The site on this target, an RNase H type-1 domain-containing protein, poses a mixed chemical problem. Nonpolar side chains from its strands and a helix lie among lysines and acidic loop residues, so a nanobody must cover a hydrophobic surface while accommodating the charges around it.

Target sequence: MKVYTDGSGNGKVCYVTADGRVRIKEYENVTNNEAEYLAVLLAVKELKGNLDVYSDSQLVVQQLNRKWSIRKDRLRKYAEMIWKHCEHRRVRFYWIPREKNPAGKVLG

Starting nanobody: EVQLVESGGGLVQTGDSLRLSCAASGSKGSIIVMAWFRQAPGKQRELVARVIGESIKTYADFAKVRFTISRDTAKQTVYLQMSSLRPEDTAVYYCAVLYDEEEYWGQGTQVTVSS

In silico complex, binder last:
Amino acid sequence: MKVYTDGSGNGKVCYVTADGRVRIKEYENVTNNEAEYLAVLLAVKELKGNLDVYSDSQLVVQQLNRKWSIRKDRLRKYAEMIWKHCEHRRVRFYWIPREKNPAGKVLG
Amino acid sequence: EVQLVESGGGLVQTGDSLRLSCAASGSKGSIIVMAWFRQAPGKQRELVARVIGESIKTYADFAKVRFTISRDTAKQTVYLQMSSLRPEDTAVYYCAVLYDEEEYWGQGTQVTVSS
């Protein structure tokens, strides 16, 4: 199943599924990169089965695909939680341009 | 490949209403984002309204009071109800969708509002 994610430095995160379901959640005191990670974590925690996860954050996508190192401890912790939720199923992470991300259009 | 067909444009007088329709075909699944844009002569194309999923709607400031976007998901059709039309609303109105990470655009329908 395709799922699109977005996170904002104001603490709002969301995911949008290919069938049009929308989930919004707010977090306090997070950076933009942390919000992007939390949007992905929310999706993999709540959605079951095989996923194709789309994000407009190159950092998040490349770090989750293990192409880039993760130096920030909080981001590494989120990545480890995401990878744990992806056990025993196929989850792939893809980058898309901001203008092509429906989740970004939800958060504004 | 998604194809979009707009209808409902025309010549009307100031104060009139129009309803634009755009039917999408060729998708194998749900279309997440459906939108209306407009372009007046010599101006940049601008968002009028957008619907995301079934009910999340965004309007440009000029459209918030006078225009309403809606969709019929079963028909894969998006509508723009335009009320209290003004000469400034004269433009080509374009339907656009975002499906499967690609943007698709209609050919546009002319709306002309005379005084």
């Amino acid at each position: 199943m395709k799922v699109y994610t977005d996170g904002s430095g104001n603490g709002k995160v969301c995911y949008v599924t290919a069938d049009g379901r929308v989930r919004i959640k707010e977090y306090e005191n997070v950076t933009n990169n942390e919000a992007e990670y939390l949007a992905v974590l929310l999706a993999v925690k709540e959605l079951k089965g095989n996923l194709d996860v789309y994000s407009d954050s190159q950092l998040v996508v490349q770090q989750l695909n293990r192409k880039w190192s993760i130096r920030k401890d909080r981001l590494r912790k989120y990545a480890e939680m995401i990878w744990k939720h992806c056990e025993h199923r196929r989850v792939r992470f893809y980058w898309i341009p901001r203008e092509k991300n429906p989740a970004g259009k939800v958060l504004g | 490949e998604v194809q979009l067909v707009e209808s409902g444009g025309g010549l009307v007088q100031t104060g009139d209403s129009l309803r634009l329709s755009c039917a999408a075909s060729g998708s194998k699944g749900s279309i997440i984002v459906m939108a209306w844009f407009r372009q007046a002569p010599g101006k940049q194309r601008e968002l009028v309204a957008r619907v995301i999923g079934e009910s999340i709607k965004t309007y440009a400031d000029f459209a918030k009071v006078r225009f309403t976007i809606s969709r019929d998901t079963a028909k894969q059709t998006v509508y723009l109800q335009m009320s209290s039309l003004r000469p400034e609303d004269t433009a080509v109105y374009y339907c656009a969708v975002l499906y499967d990470e690609e943007e698709y655009w209609g050919q546009g329908t002319q709306v002309t509002v005379s005084s």

All structures and outcomes here are model predictions, and none has been checked by experiment. Numbering is sequential along each chain and follows no antibody scheme. Every mutation is in the binder.

The starting design is the current lead at the outset. In CDR1, its S30 lies against target D19, I32 against target Y4, A18 and P102, and V33 against target P102 and K105. CDR2 meets target V22, K105 and V106 through R50, I52 and I56. In CDR3, L98 rests on target K100 and P102, D100 and E101 pair with target K2, and E102 pairs with target K100.

Trial 1 tests I52T+E102K, and the predicted call is much worse. In the current lead, I52 packs against target K105 and V106, and E102 forms a salt bridge with target K100. Threonine offers less nonpolar surface, and lysine reverses the charge. The variant has no reliable pose, so new contacts cannot be read and the loss cannot be assigned to either mutation.

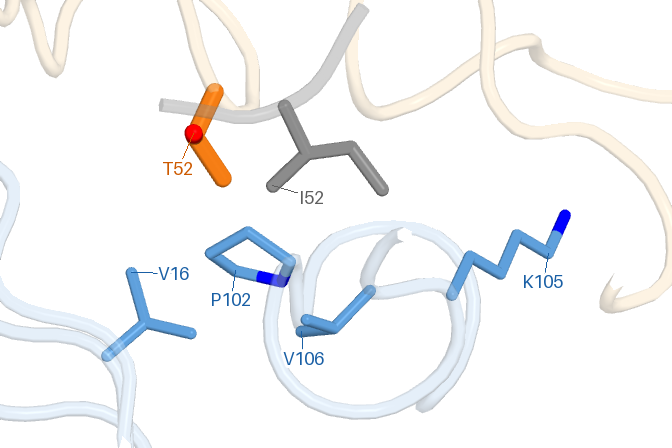
I52T near target V16, P102, K105 and V106, with the old side chain in gray, the new one in orange and target residues in blue. The close-ups each come from a single predicted structure, whose polar contacts are dashed; the text goes by what most predictions agree on, which may be fewer bonds.

In trial 2, the I52L variant is set against the current lead, and its predicted binding is far inferior. Its placement on the target is uncertain. Leucine matches isoleucine in size and hydrophobicity but branches one carbon further out, which suggests that the fit against target K105 and V106 depends on shape.

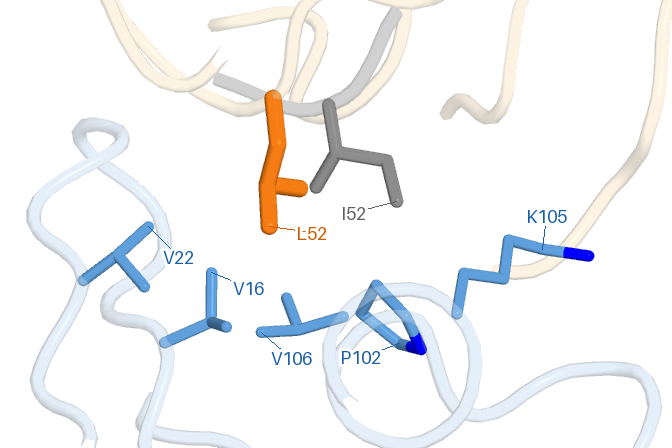
I52L near target V16, V22, K105 and V106.

For the G53E+T58V+E102I variant of trial 3, the interface is predicted to bind much worse. Binder G53 and T58 only graze target G20 and K105, respectively, while E102 supplies the salt bridge to target K100. Isoleucine cannot form that bridge, and glutamate may crowd the space beside glycine. Without a dependable pose, these explanations remain untested.

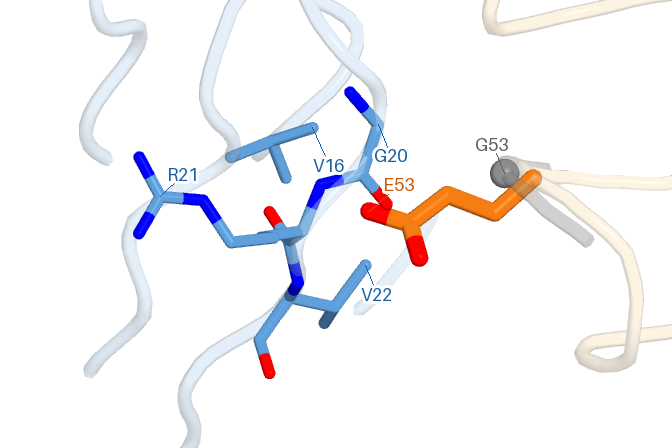
G53E, overlaid on the earlier pose, near target V16, G20, R21 and V22.

Trial 4, T58D+E102D, draws a computed call of much worse. Aspartate at binder position 58 might be expected to attract nearby target K105, and at 102 it keeps the charge facing target K100 on a shorter side chain. The model nevertheless finds no convincing arrangement, so charge matching alone does not account for the result.

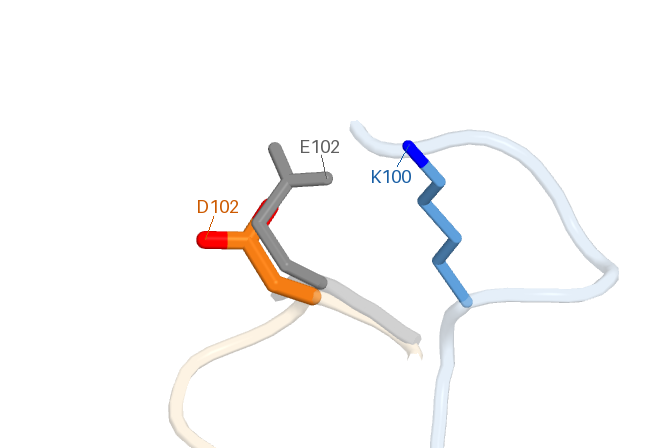
E102D, overlaid on the earlier pose, near target K100.

Trial 5 compares I32L+E54V+I56F with the current lead and finds its predicted binding superior. In CDR1, L32 keeps the contacts with target Y4, A18 and P102 and adds V16. In CDR2, E54 has no steady partner, whereas V54 lies against target G20 and forms a backbone-to-backbone hydrogen bond with it. The larger F56 retains target V22 and V106 and also reaches I24. Broader coverage of the nonpolar strand surface plausibly explains the gain, although no mutation is isolated. All three are carried forward in the current lead.

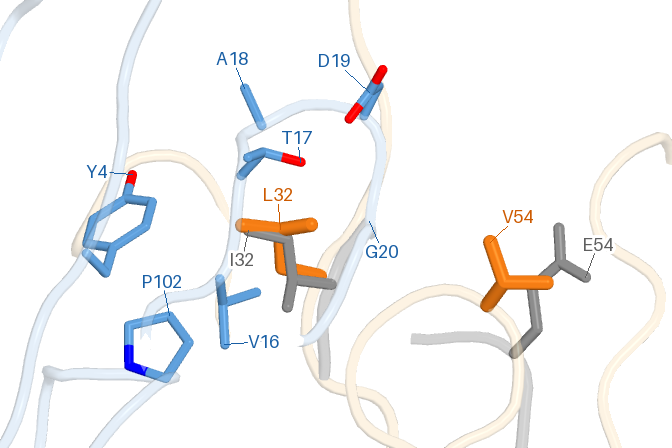
I32L and E54V near target Y4, V16, A18, G20 and P102.

With L32F+F56A+E103Q in trial 6, the interface is expected to bind much worse. No trustworthy pose emerges. Phenylalanine may be too bulky where L32 fits among target Y4, V16, A18 and P102, and alanine removes the ring covering target V22, I24 and V106. Binder E103 has only a glancing contact with target E99, which says little about the effect of neutralizing it.

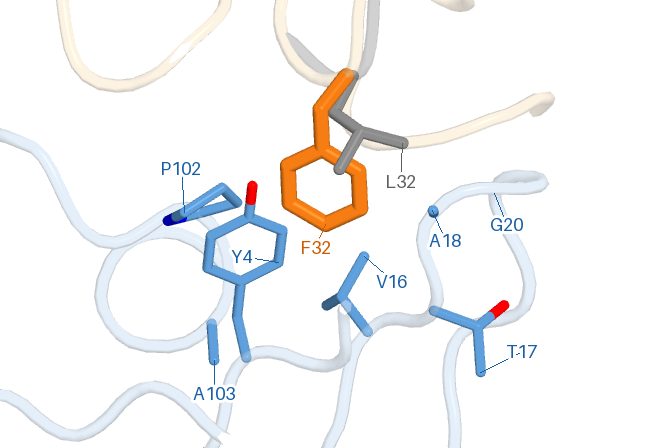
L32F, overlaid on the earlier pose, near target Y4, V16, A18 and P102.

For V33T+I52T+D100N in trial 7, the modelled call is much worse. The two threonines put hydroxyl groups where V33 and I52 make nonpolar contact with target P102, K105 and V106. Asparagine removes the charge that binder D100 presents to target K2. Each change could be costly, but the complex is too uncertain to distinguish among them.

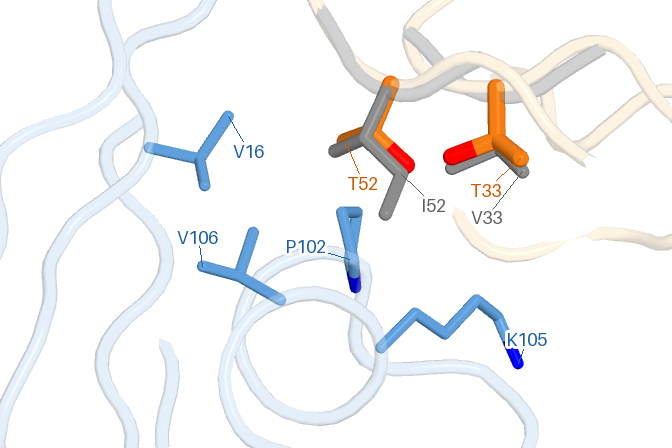
I52T and V33T, overlaid on the earlier pose, near target P102, K105 and V106.

In trial 8, E102K+E103D is set against the current lead, and its computed binding is superior. Binder position 102 gives up its salt bridge with target K100, and the new lysine has no persistent target contact. Position 103, which as glutamate only brushes target E99, now bridges to target K100 as aspartate. The acidic partner thus moves one residue along CDR3, perhaps into a more favorable geometry. E102K also appears in trial 1, so it is evidently tolerable in some settings and need not be the cause of that loss. Both mutations join the current lead.

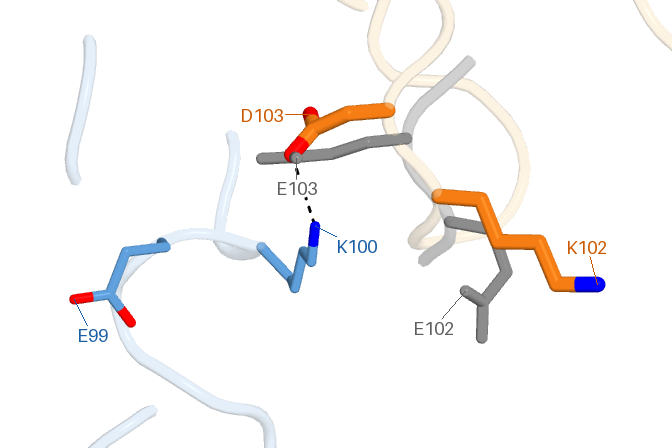
E103D and E102K near target E99 and K100.

The R50Y+F56W interface of trial 9 is predicted to bind much worse. Tyrosine removes the like-charge pairing of binder R50 with target K105, but also replaces a side chain that packs against that lysine. Tryptophan may overfill the space on target V22, I24 and V106. The variant cannot be placed with confidence, and either change could be responsible.

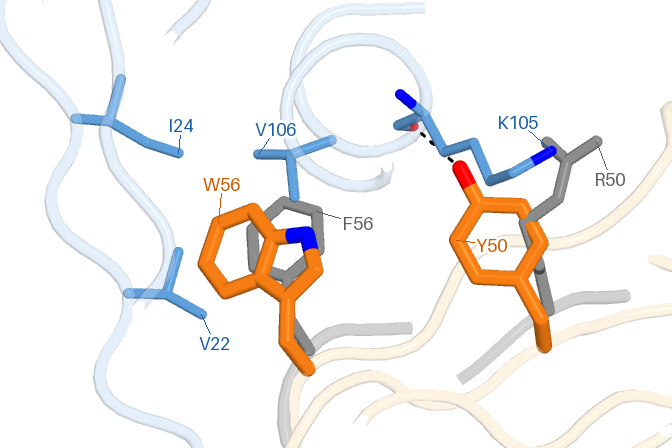
F56W and R50Y near target V22, I24, K105 and V106.

Trial 10 tests L32F+V33R+T58I, and the predicted call is much worse. The pose is again unresolved. Phenylalanine adds bulk where L32 meets target Y4, A18 and P102, while arginine puts a long cation where the compact V33 touches target P102 and K105. Crowding and repulsion are both plausible. The slight contact of binder T58 with target K105 offers little basis for judging isoleucine.

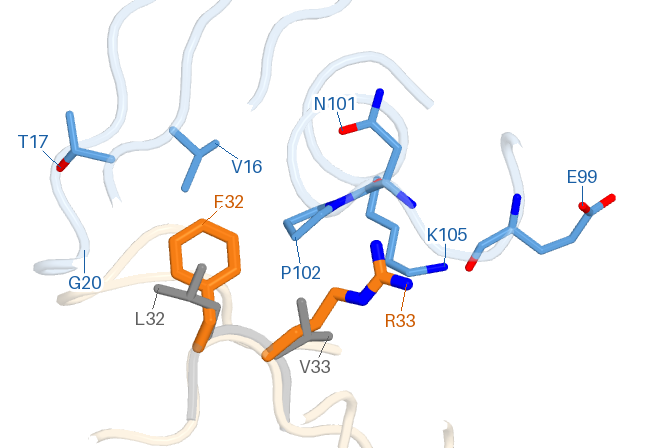
L32F and V33R, overlaid on the earlier pose, near target V16, P102 and K105.

When trial 11 sets L32I+G53Q+V54T against the current lead, its modelled binding is far inferior, and no credible pose is obtained. Isoleucine at binder position 32 is compatible with the starting interface, so suspicion falls more on the CDR2 changes. Glutamine adds bulk and threonine adds polarity beside target G20, possibly disturbing the backbone hydrogen bond made by V54.

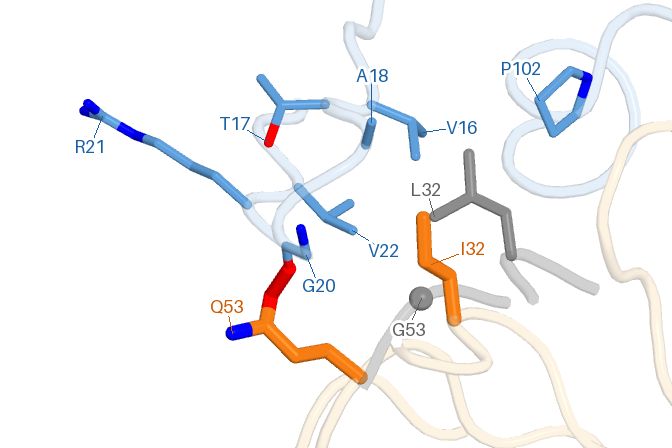
L32I and G53Q near target V16, A18, G20 and P102.

For G53D+L98I+D103N in trial 12, the interface is computed to bind much worse. Asparagine cannot keep the salt bridge from binder D103 to target K100, and isoleucine reshapes the contact of L98 with target K100 and P102. As in trials 3 and 11, replacing G53 accompanies an undefined pose. This is consistent with limited room near target G20, though each of these trials includes other mutations.

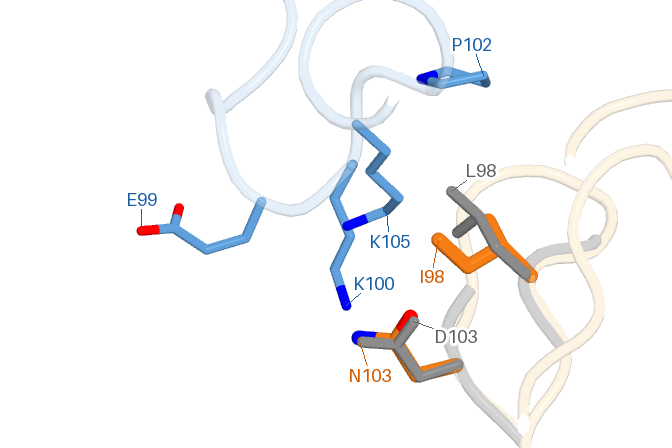
L98I and D103N, overlaid on the earlier pose, near target E99, K100 and P102.

Trial 13, I52L+T58S+E101G, receives a predicted call of much worse. Glycine removes binder E101's salt bridge with target K2 and hydrogen bond to target Y4, while serine trims a marginal contact with target K105. The model settles on no pose. Because I52L alone causes a large loss in trial 2, the result says little about the other two mutations.

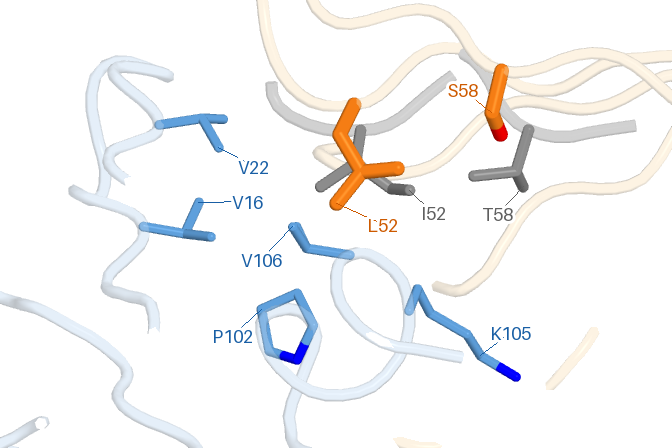
I52L and T58S near target V16, V22, K105 and V106.

In trial 14, R50T is compared with the current lead, and its expected binding is far inferior. Removing a positive charge beside target K105 should relieve repulsion, yet the variant has no well-defined placement. Together with the R50Y-containing variant, this suggests that arginine's packing against the lysine, or its support of the binder's own structure, outweighs the electrostatic cost.

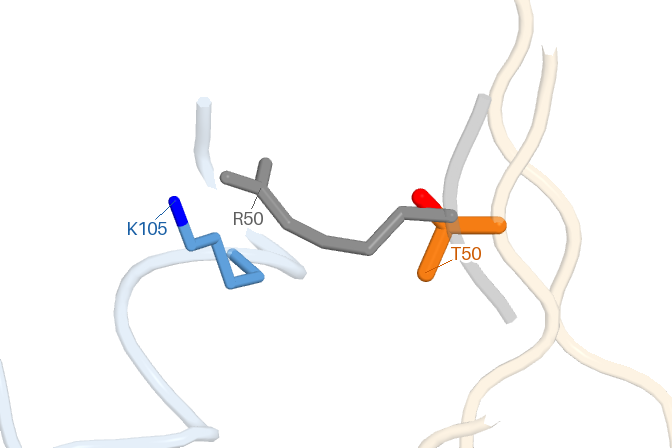
R50T near target K105.

For the S30L variant of trial 15, the interface is predicted to bind much better. In the current lead, binder S30 just skims target A18, whereas L30 packs against target D19. Leucine cannot pair with that carboxylate, so the gain probably comes from covering the loop's backbone and nonpolar atoms. Here the effect belongs to a single mutation, and S30L enters the current lead.

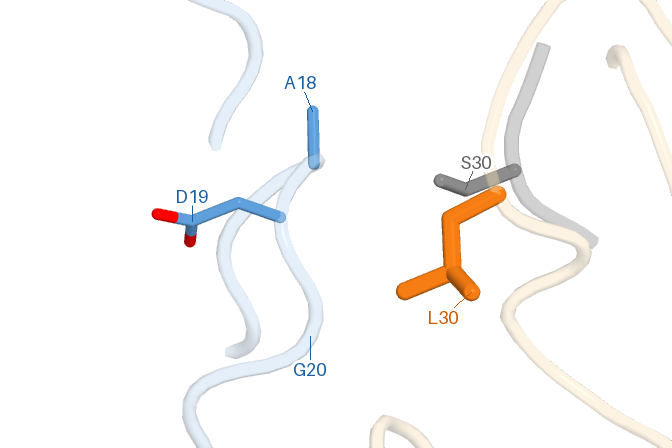
S30L near target A18, D19 and G20.

Trial 16 tests L32K+D103Q, and the computed call is much worse. Lysine brings a charge into the nonpolar space that L32 occupies among target Y4, V16, A18 and P102. Glutamine removes the negative charge that binder D103 offers target K100. Both are plausible liabilities, and the lack of a reliable pose leaves their shares unknown.

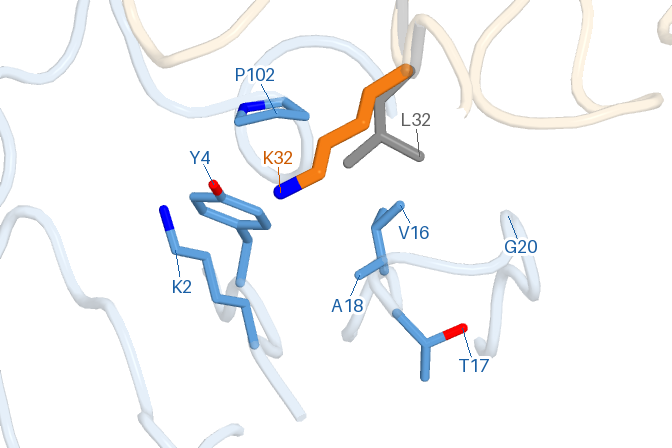
L32K, overlaid on the earlier pose, near target Y4, V16, A18 and P102.

The best design overall is that of trial 15, carrying S30L+I32L+E54V+I56F+E102K+E103D. Its interface is modelled with confidence, and it is predicted to bind much better than the starting nanobody.

Final nanobody: EVQLVESGGGLVQTGDSLRLSCAASGSKGLILVMAWFRQAPGKQRELVARVIGVSFKTYADFAKVRFTISRDTAKQTVYLQMSSLRPEDTAVYYCAVLYDEKDYWGQGTQVTVSS

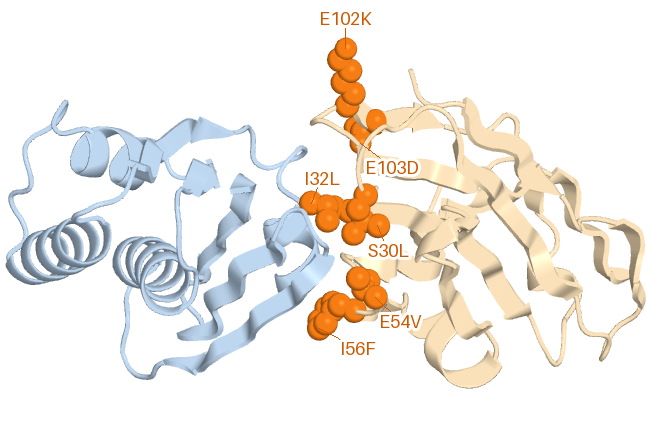
The final complex, with the target in pale blue, the binder in pale orange and side chains that differ from the start as orange spheres.

The predictions favor a binder with closely fitted nonpolar side chains and well-placed acids. In CDR1, they favor L30 against target D19, L32 on target Y4, V16, A18 and P102, and a compact V33 on target P102 and K105. In CDR2, they favor the beta-branched I52 on target V16, K105 and V106, V54 with its backbone bonded to target G20, and F56 across target V22, I24 and V106. Binder R50 is worth keeping despite the like charge of target K105. In CDR3, L98 covers target K100 and P102, while D100 and D103 supply carboxylates to target K2 and K100, respectively.

The clearest changes to avoid are I52L and R50T, each of which causes a large predicted loss alone. On the weaker evidence of combined mutations, the predictions also disfavor aromatic bulk or charge at binder position 32, polar residues at 33 and 52, any side chain at 53, a much smaller or larger residue at 56, and removal of the acids facing target K2 and K100.